Target sequence, dihydroneopterin aldolase from Gammaproteobacteria: MKSQLTIKKLTLSVKLGHSVEERLYPQKVSIRIKLTFNGLLDACMNDDLASTLCYARLARAMQQFCDDRSFKLIEAFAYQLYQFIKTQLSDFLNDKITIFLCVTKNPPLSQLKHASFSIRD

Starting binder sequence, a 63-residue minibinder: GREELNRRLRDAGSRIMDEYQAEAERLGLTSEEALEPLKREMLAELRESRDRIRARHAAEEAQ

The predicted pose of the binder on its target:
């Protein structure tokens, strides 16, 4: 049995861009995450509220990850965020998780709209 | 602390960027050349906002 958790849109703020000016301020990025489990989540089997609260904790942890960092490249940001997500989930699902991560940047006052980078492991 | 400072910076920055994006849309500006003057204003306001927030936060922590 496979199960899937999808976060269609999580908004984070991160200093991201090629120029120094773009990195002066955290910019909004949209995150889409899909977690595919080769089994059931513990919450499904145990009705455990701690598993449900994990999602809010993950989102808060991801923003904290962003607050202290700066990136020139969207692919570098996406890769490092992907690795961070893996560390946050490692205790629950060693080889049971497939992670899809899509990062979308929409810079203000730019012809470039909705630049994206995705990782699927 | 640092979490509160980061929250203030995120909130203020988001508000400023949204306001300038909305102004560009109201004016129908789409090319990089047409957007450049407004972008320069936005970056200046973002810089000023950051500096003000950091100074106020430092003063509050010193109290």
């Amino acid at each position: 049995m496979k199960s899937q958790l999808t976060i269609k849109k999580l908004t984070l703020s991160v200093k991201l861009g090629h120029s120094v000016e773009e990195r002066l301020y955290p910019q909004k990025v949209s995150i889409r995450i899909k977690l595919t489990f080769n089994g059931l989540l513990d919450a499904c089997m145990n009705d455990d509220l701690a598993s449900t609260l994990c999602y809010a904790r993950l989102a808060r942890a991801m923003q904290q990850f962003c607050d202290d960092r700066s990136f020139k490249l969207i692919e570098a940001f996406a890769y490092q965020l992907y690795q961070f997500i893996k560390t946050q989930l490692s205790d629950f699902l060693n080889d049971k998780i497939t992670i899809f991560l899509c990062v979308t940047k929409n810079p203000p006052l730019s012809q470039l709209k909705h630049a994206s980078f995705s990782i699927r492991d | 602390g640092r979490e509160e400072l980061n929250r203030r910076l995120r909130d203020a920055g988001s508000r400023i960027m949204d306001e300038y994006q909305a102004e560009a849309e109201r004016l129908g500006l789409t090319s990089e050349e047409a957007l450049e003057p407004l972008k320069r204003e936005m970056l200046a306001e973002l810089r000023e906002s950051r500096d003000r927030i950091r100074a106020r936060h430092a003063a509050e922590e010193a109290q």

The binder meets the target with two helices. Helix 1 runs from the target's Q63, Q64, D67 and D68 past its strand residues S13, Q27 and K28. Helix 2 lies against the target's E21, L24 and Y25, and both helices reach the target loop from P108 to Q111.

All structures and outcomes here are computed predictions, not measurements. Each mutant is made from the best design so far, the incumbent, and compared with it.

## Mutant 1: L43->Y

L43->Y is predicted to tighten the binder's hold on the target. In helix 2, leucine touches only the target's E21, while tyrosine keeps that contact and also reaches the target's Y25. The larger aromatic side chain probably helps by spanning the two. The change is carried forward.

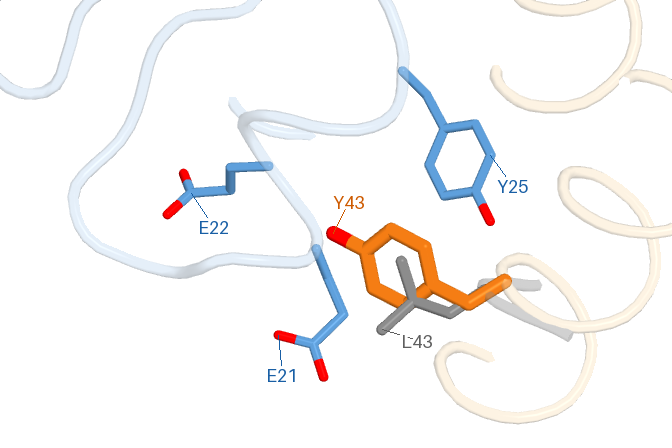
L43->Y beside the target's E21, E22 and Y25, with the old side chain gray, the new one orange and target residues blue. The close-ups each come from a single predicted structure, whose polar contacts are dashed; the text follows the consensus of the predictions, so the two can differ.

## Mutant 2: R50->F

As a variant of the incumbent, R50->F is a stronger predicted binder. Arginine, further along helix 2, rests against the target's Y25. Phenylalanine covers both Y25 and P26, rings that plausibly suit a nonpolar partner better than a charged one. The binder's M17 also gains contact with Y25, while its R2 loses a salt bridge to the target's D68. F50 is kept.

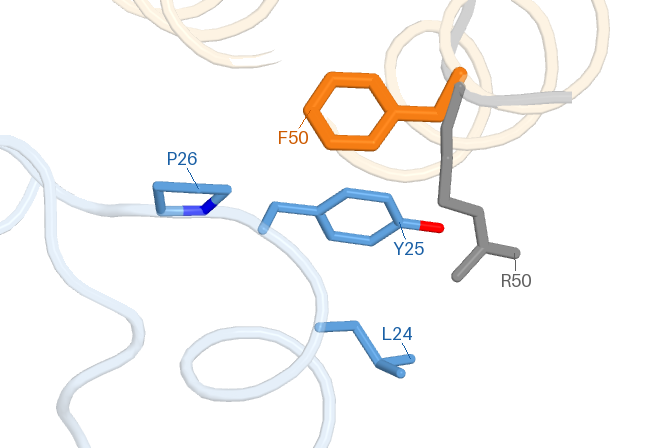
R50->F with the target's L24, Y25 and P26.

## Mutant 3: Y43->K

Y43->K is evaluated for its effect on binding, and the prediction is strongly unfavorable. Lysine forms a salt bridge with the target's E21 but gives up Y25, and the binder's M17 loses the target's Y25 and Q27. Even with the binder's R2 paired to the target's D68 again, charge pairing seems a poor trade for this packing. Y43 stays.

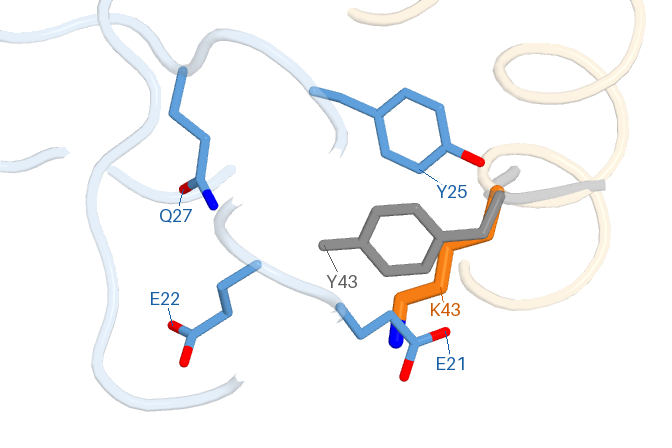
Y43->K with the target's E21, E22, Y25 and Q27.

## Mutant 4: L38->W

The L38->W mutant is modelled as a worse binder than the incumbent. This helix 2 leucine nestles against the target's L109, which tryptophan only grazes, and the binder's M17 loses the target's Y25 and Q27. The bulky ring probably fits poorly and shifts the binder, so extra size buys no extra contact. L38 stays.

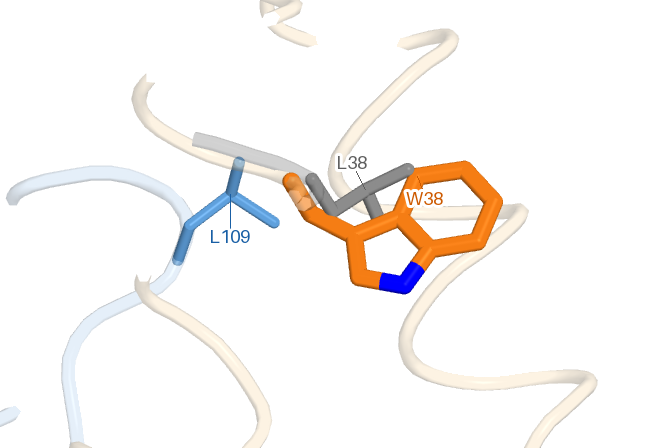
L38->W with the target's L109.

## Mutant 5: Y20->H

The Y20->H mutant is expected to bind far less strongly. Tyrosine in helix 1 leans on the target's L109, but histidine hardly reaches it, and the binder's M17 again parts from the target's Y25 and Q27. A smaller, more polar ring is likely a poorer cover for leucine. Y20 is retained.

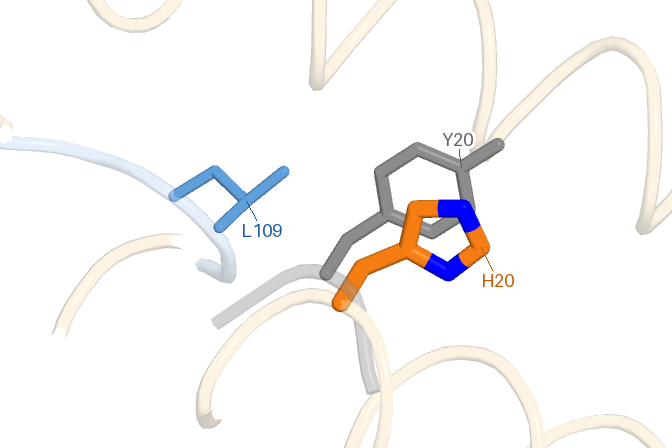
Y20->H with the target's L109.

## Mutant 6: L46->F

L46->F leaves the predicted hold on the target far looser. Either side chain contacts the target's Y25 from helix 2, but with phenylalanine the binder's M17 loses Y25, while its R2 regains the target's D68. One possible reading is that another ring crowds a tyrosine already flanked by the binder's Y43 and F50. The incumbent stands.

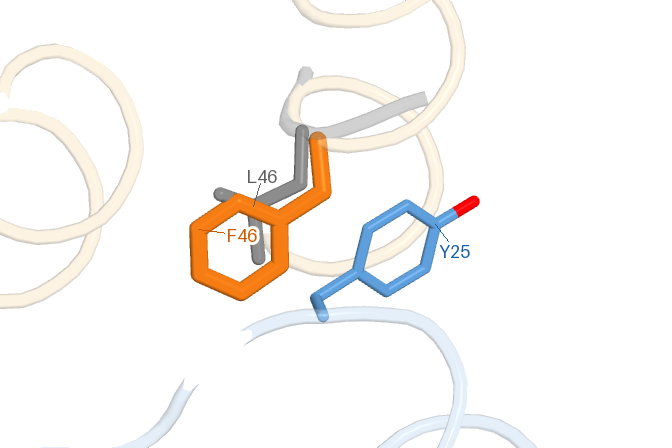
L46->F with the target's Y25.

## Mutant 7: T30->L

As a variant of the incumbent, T30->L is a much weaker predicted binder. Threonine, in the loop between the binder's helices, only brushes the target's Q111. The mutant cannot be placed reliably on the target, so contacts offer no explanation. Threonine often stabilizes the start of a helix, a role leucine could not fill in the same way. T30 stays.

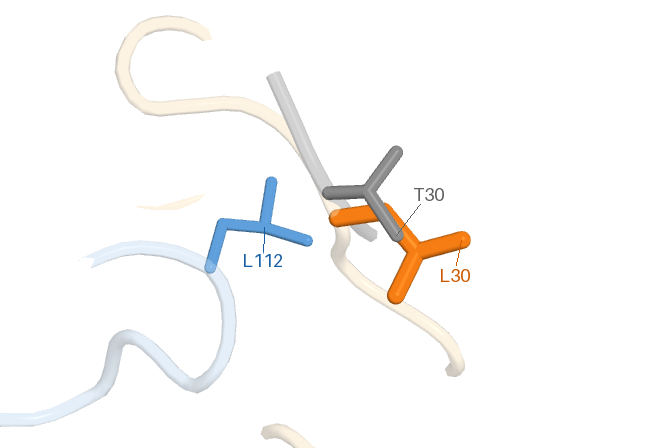
T30->L with the target's L112.

## Mutant 8: E41->V

For E41->V, the computed effect on binding is strongly unfavorable. This helix 2 glutamate has no lasting contact with the target, and the mutant's placement is too uncertain to interpret. Valine branches close to the backbone and suits helices poorly, so the cost may lie in the binder's own fold. The change is dropped.

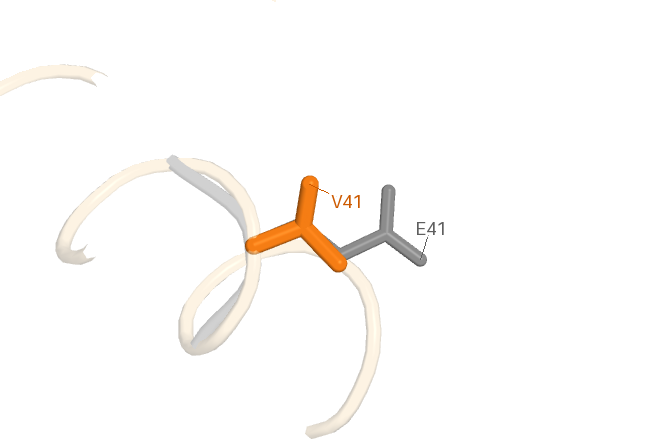
E41->V laid onto the incumbent's pose, with no target residue close enough to draw.

## Mutant 9: M17->S

Against this target, M17->S is predicted to be a worse binder than the incumbent. Methionine extends from helix 1 to the target's Y25, Q27 and P108, whereas serine keeps only P108. The binder's R2 regains the target's D68, but that apparently cannot replace a long, flexible side chain linking two parts of the site. M17 stays.

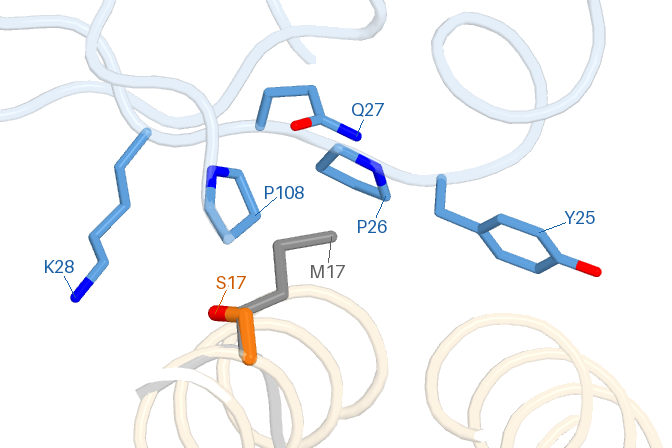
M17->S with the target's Y25, P26, Q27, K28 and P108.

## Mutant 10: E32->D

The E32->D mutant is expected to bind more strongly. Near the start of helix 2, glutamate touches and hydrogen bonds to the target's S110 and Q111. Aspartate lets go of S110 but keeps the packing and backbone hydrogen bonds with Q111, and the binder's R2 pairs with the target's D68. These contacts do not clearly explain the gain, though the shorter acid may sit more easily against the loop. D32 is carried forward.

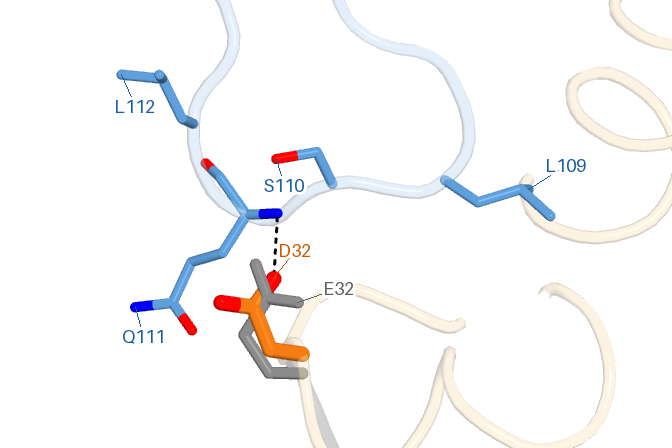
E32->D with the target's L109, S110, Q111 and L112.

## Mutant 11: R10->N and G13->S

Together, R10->N and G13->S leave the modelled hold tighter. Both lie in helix 1. Asparagine keeps arginine's contact with the target's S13, loses Q63 and replaces the salt bridge to D67 with a hydrogen bond. Where glycine has no stable contact, the binder's new serine touches the target's P26 and hydrogen bonds to its backbone.

The binder's M17 also reaches P26, and its S14 trades a hydrogen bond with the target's K28 for simple packing. A closer fit around P26 may explain the gain, but neither change is tested alone. Both are kept.

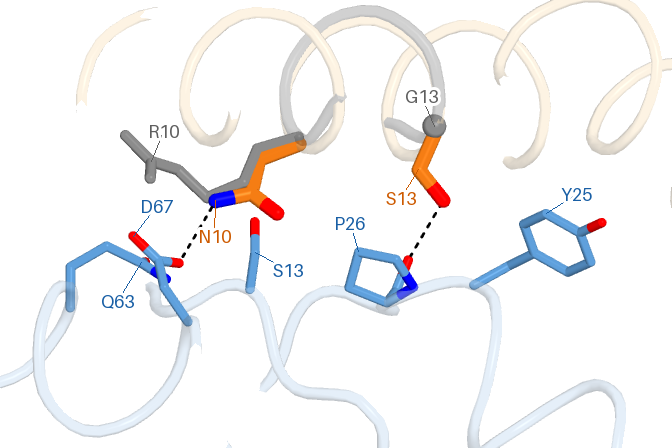
R10->N and G13->S with the target's S13, Y25, P26, Q63 and D67.

## Mutant 12: L46->K and R47->V

The variant carrying L46->K and R47->V is a far weaker predicted binder than the incumbent. In helix 2, lysine still contacts the target's Y25, and valine presses against that ring where arginine only skims it. The binder's M17 loses the target's Y25 and P26. A charge in a nonpolar cluster, a branched residue in a helix, or both could be responsible. Neither change is kept.

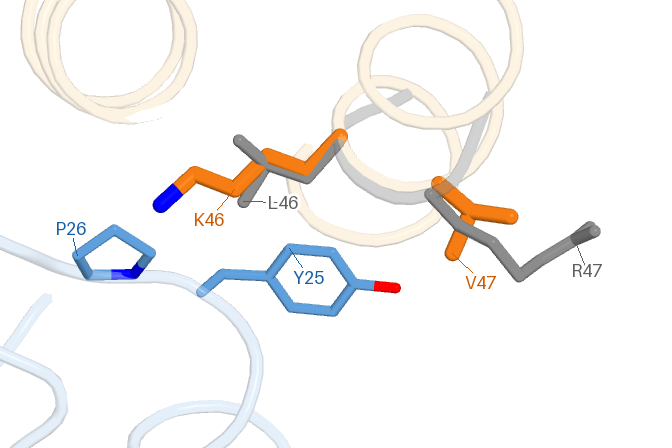
L46->K and R47->V with the target's Y25 and P26.

## Mutant 13: M42->R

When M42->R is evaluated for binding, the prediction is strongly unfavorable. Methionine in helix 2 lies across the target's P108 and L109, and arginine retains only L109. The binder also loses Y20's contact with L109, K39's hydrogen bond to that residue's backbone and M17's contact with the target's P26. A charged group probably disrupts this nonpolar patch. M42 stays.

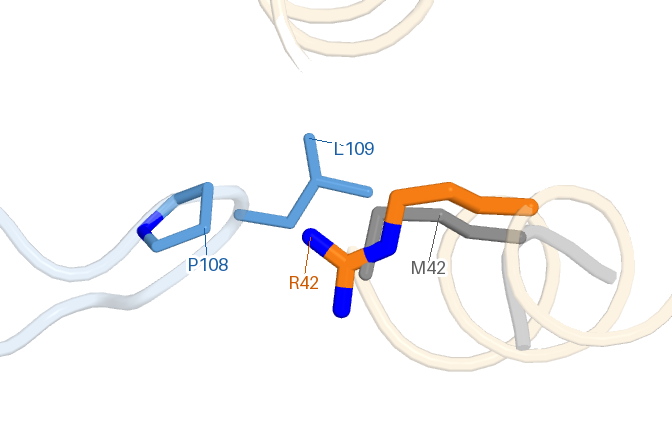
M42->R with the target's P108 and L109.

## Mutant 14: E33->A and R47->K

The mutant with E33->A and R47->K is modelled as about as good a binder as the incumbent. Both changes are in helix 2. Neither residue at position 33 engages the target consistently, and lysine at 47 skims the target's Y25 just as arginine does. One long, positive side chain seems able to stand in for another. The incumbent is unchanged.

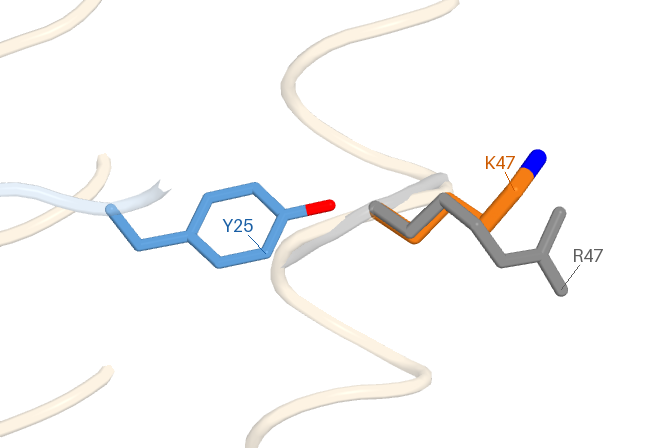
R47->K with the target's Y25.

## Mutant 15: R47->I

The R47->I mutant is predicted to bind much less strongly. Isoleucine makes fuller contact with the target's Y25 than arginine does, yet the binder's K39 loses its hydrogen bond to the backbone of the target's L109. Like valine, isoleucine is uncharged and branches near the backbone, which may disturb how helix 2 sits. R47 stays.

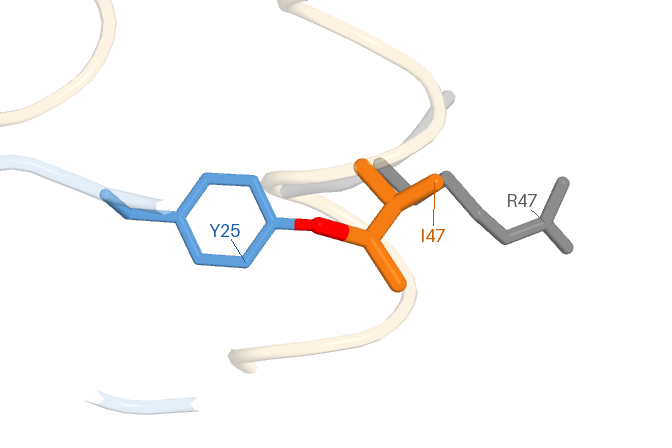
R47->I with the target's Y25.

## Mutant 16: E3->S and L35->N

E3->S and L35->N leave the predicted hold about as it is. In helix 1, serine drops glutamate's hydrogen bond to the target's Q64. In helix 2, asparagine keeps leucine's contact with the target's L109 but not S110, and the binder's Y20 slips off L109. The contacts do not explain why these losses cost so little. Neither change is adopted.

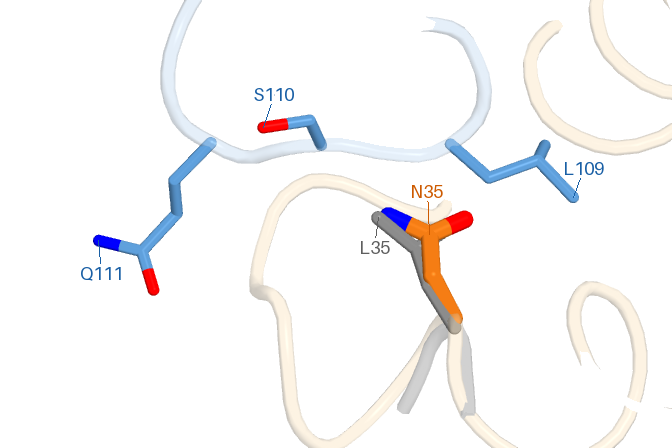
L35->N with the target's L109, S110 and Q111.

## Mutant 17: D18->Y

As a variant of the incumbent, D18->Y is predicted to be about equally effective. Aspartate in helix 1 forms a salt bridge with the target's K28, while tyrosine finds no lasting partner. The bridge probably contributes little, as is common for charge pairs exposed to water. D18 stays.

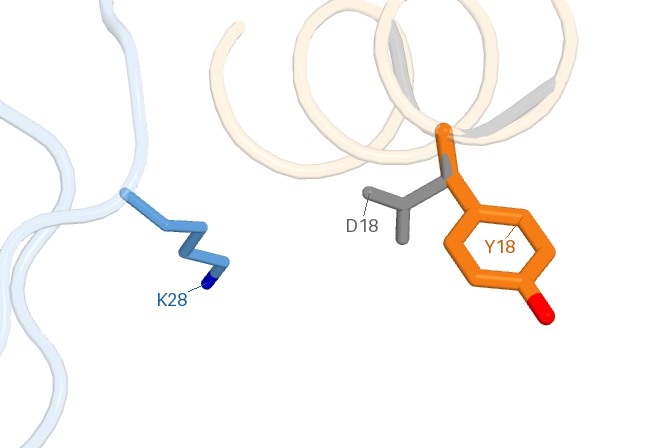
D18->Y with the target's K28.

## The resulting design

The best design overall is mutant 11: GREELNRRLNDASSRIMDEYQAEAERLGLTSDEALEPLKREMYAELRESFDRIRARHAAEEAQ

It carries R10->N, G13->S, E32->D, L43->Y and R50->F. Its predicted binding is far better than that of the start, and its interface is modelled with confidence.

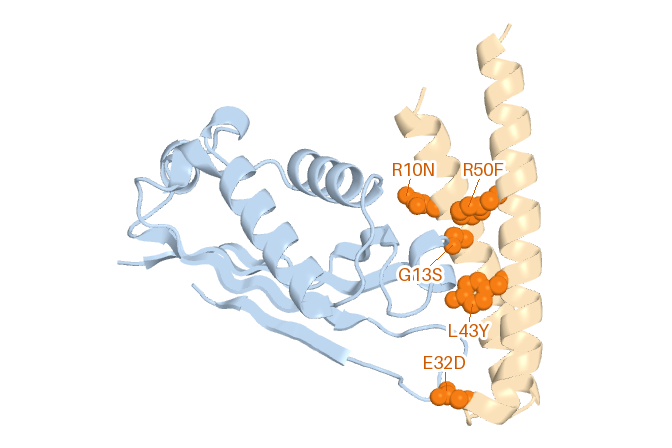
The whole final complex, with the target pale blue, the binder pale orange and side chains that differ from the start as orange spheres.

## What this target wants

The predictions favor a binder that fits closely around two largely nonpolar patches. At the target's Y25 and P26, they favor aromatic side chains at binder positions 43 and 50, with leucine at 46. At the target's P108 and L109, they favor the binder's Y20, L38 and M42. The binder's long, flexible M17 joins the patches.

Around this core, the favored polar residues are short: aspartate at binder position 32 beside the target's Q111 and, as a pair, asparagine at 10 and serine at 13, which hydrogen bond to the target's D67 and P26 backbone respectively. Salt bridges are a poor guide. The one to the target's K28 seems dispensable, and the one to its D68 appears in better and worse mutants alike.

The predictions argue against positive charge at binder positions 42 and 43, bulky rings at 38 and 46, and smaller polar residues at 17 and 20. They also favor keeping T30, E41 and a long, positive residue at 47. These make little or no contact with the target, yet branched nonpolar replacements sharply weaken predicted binding.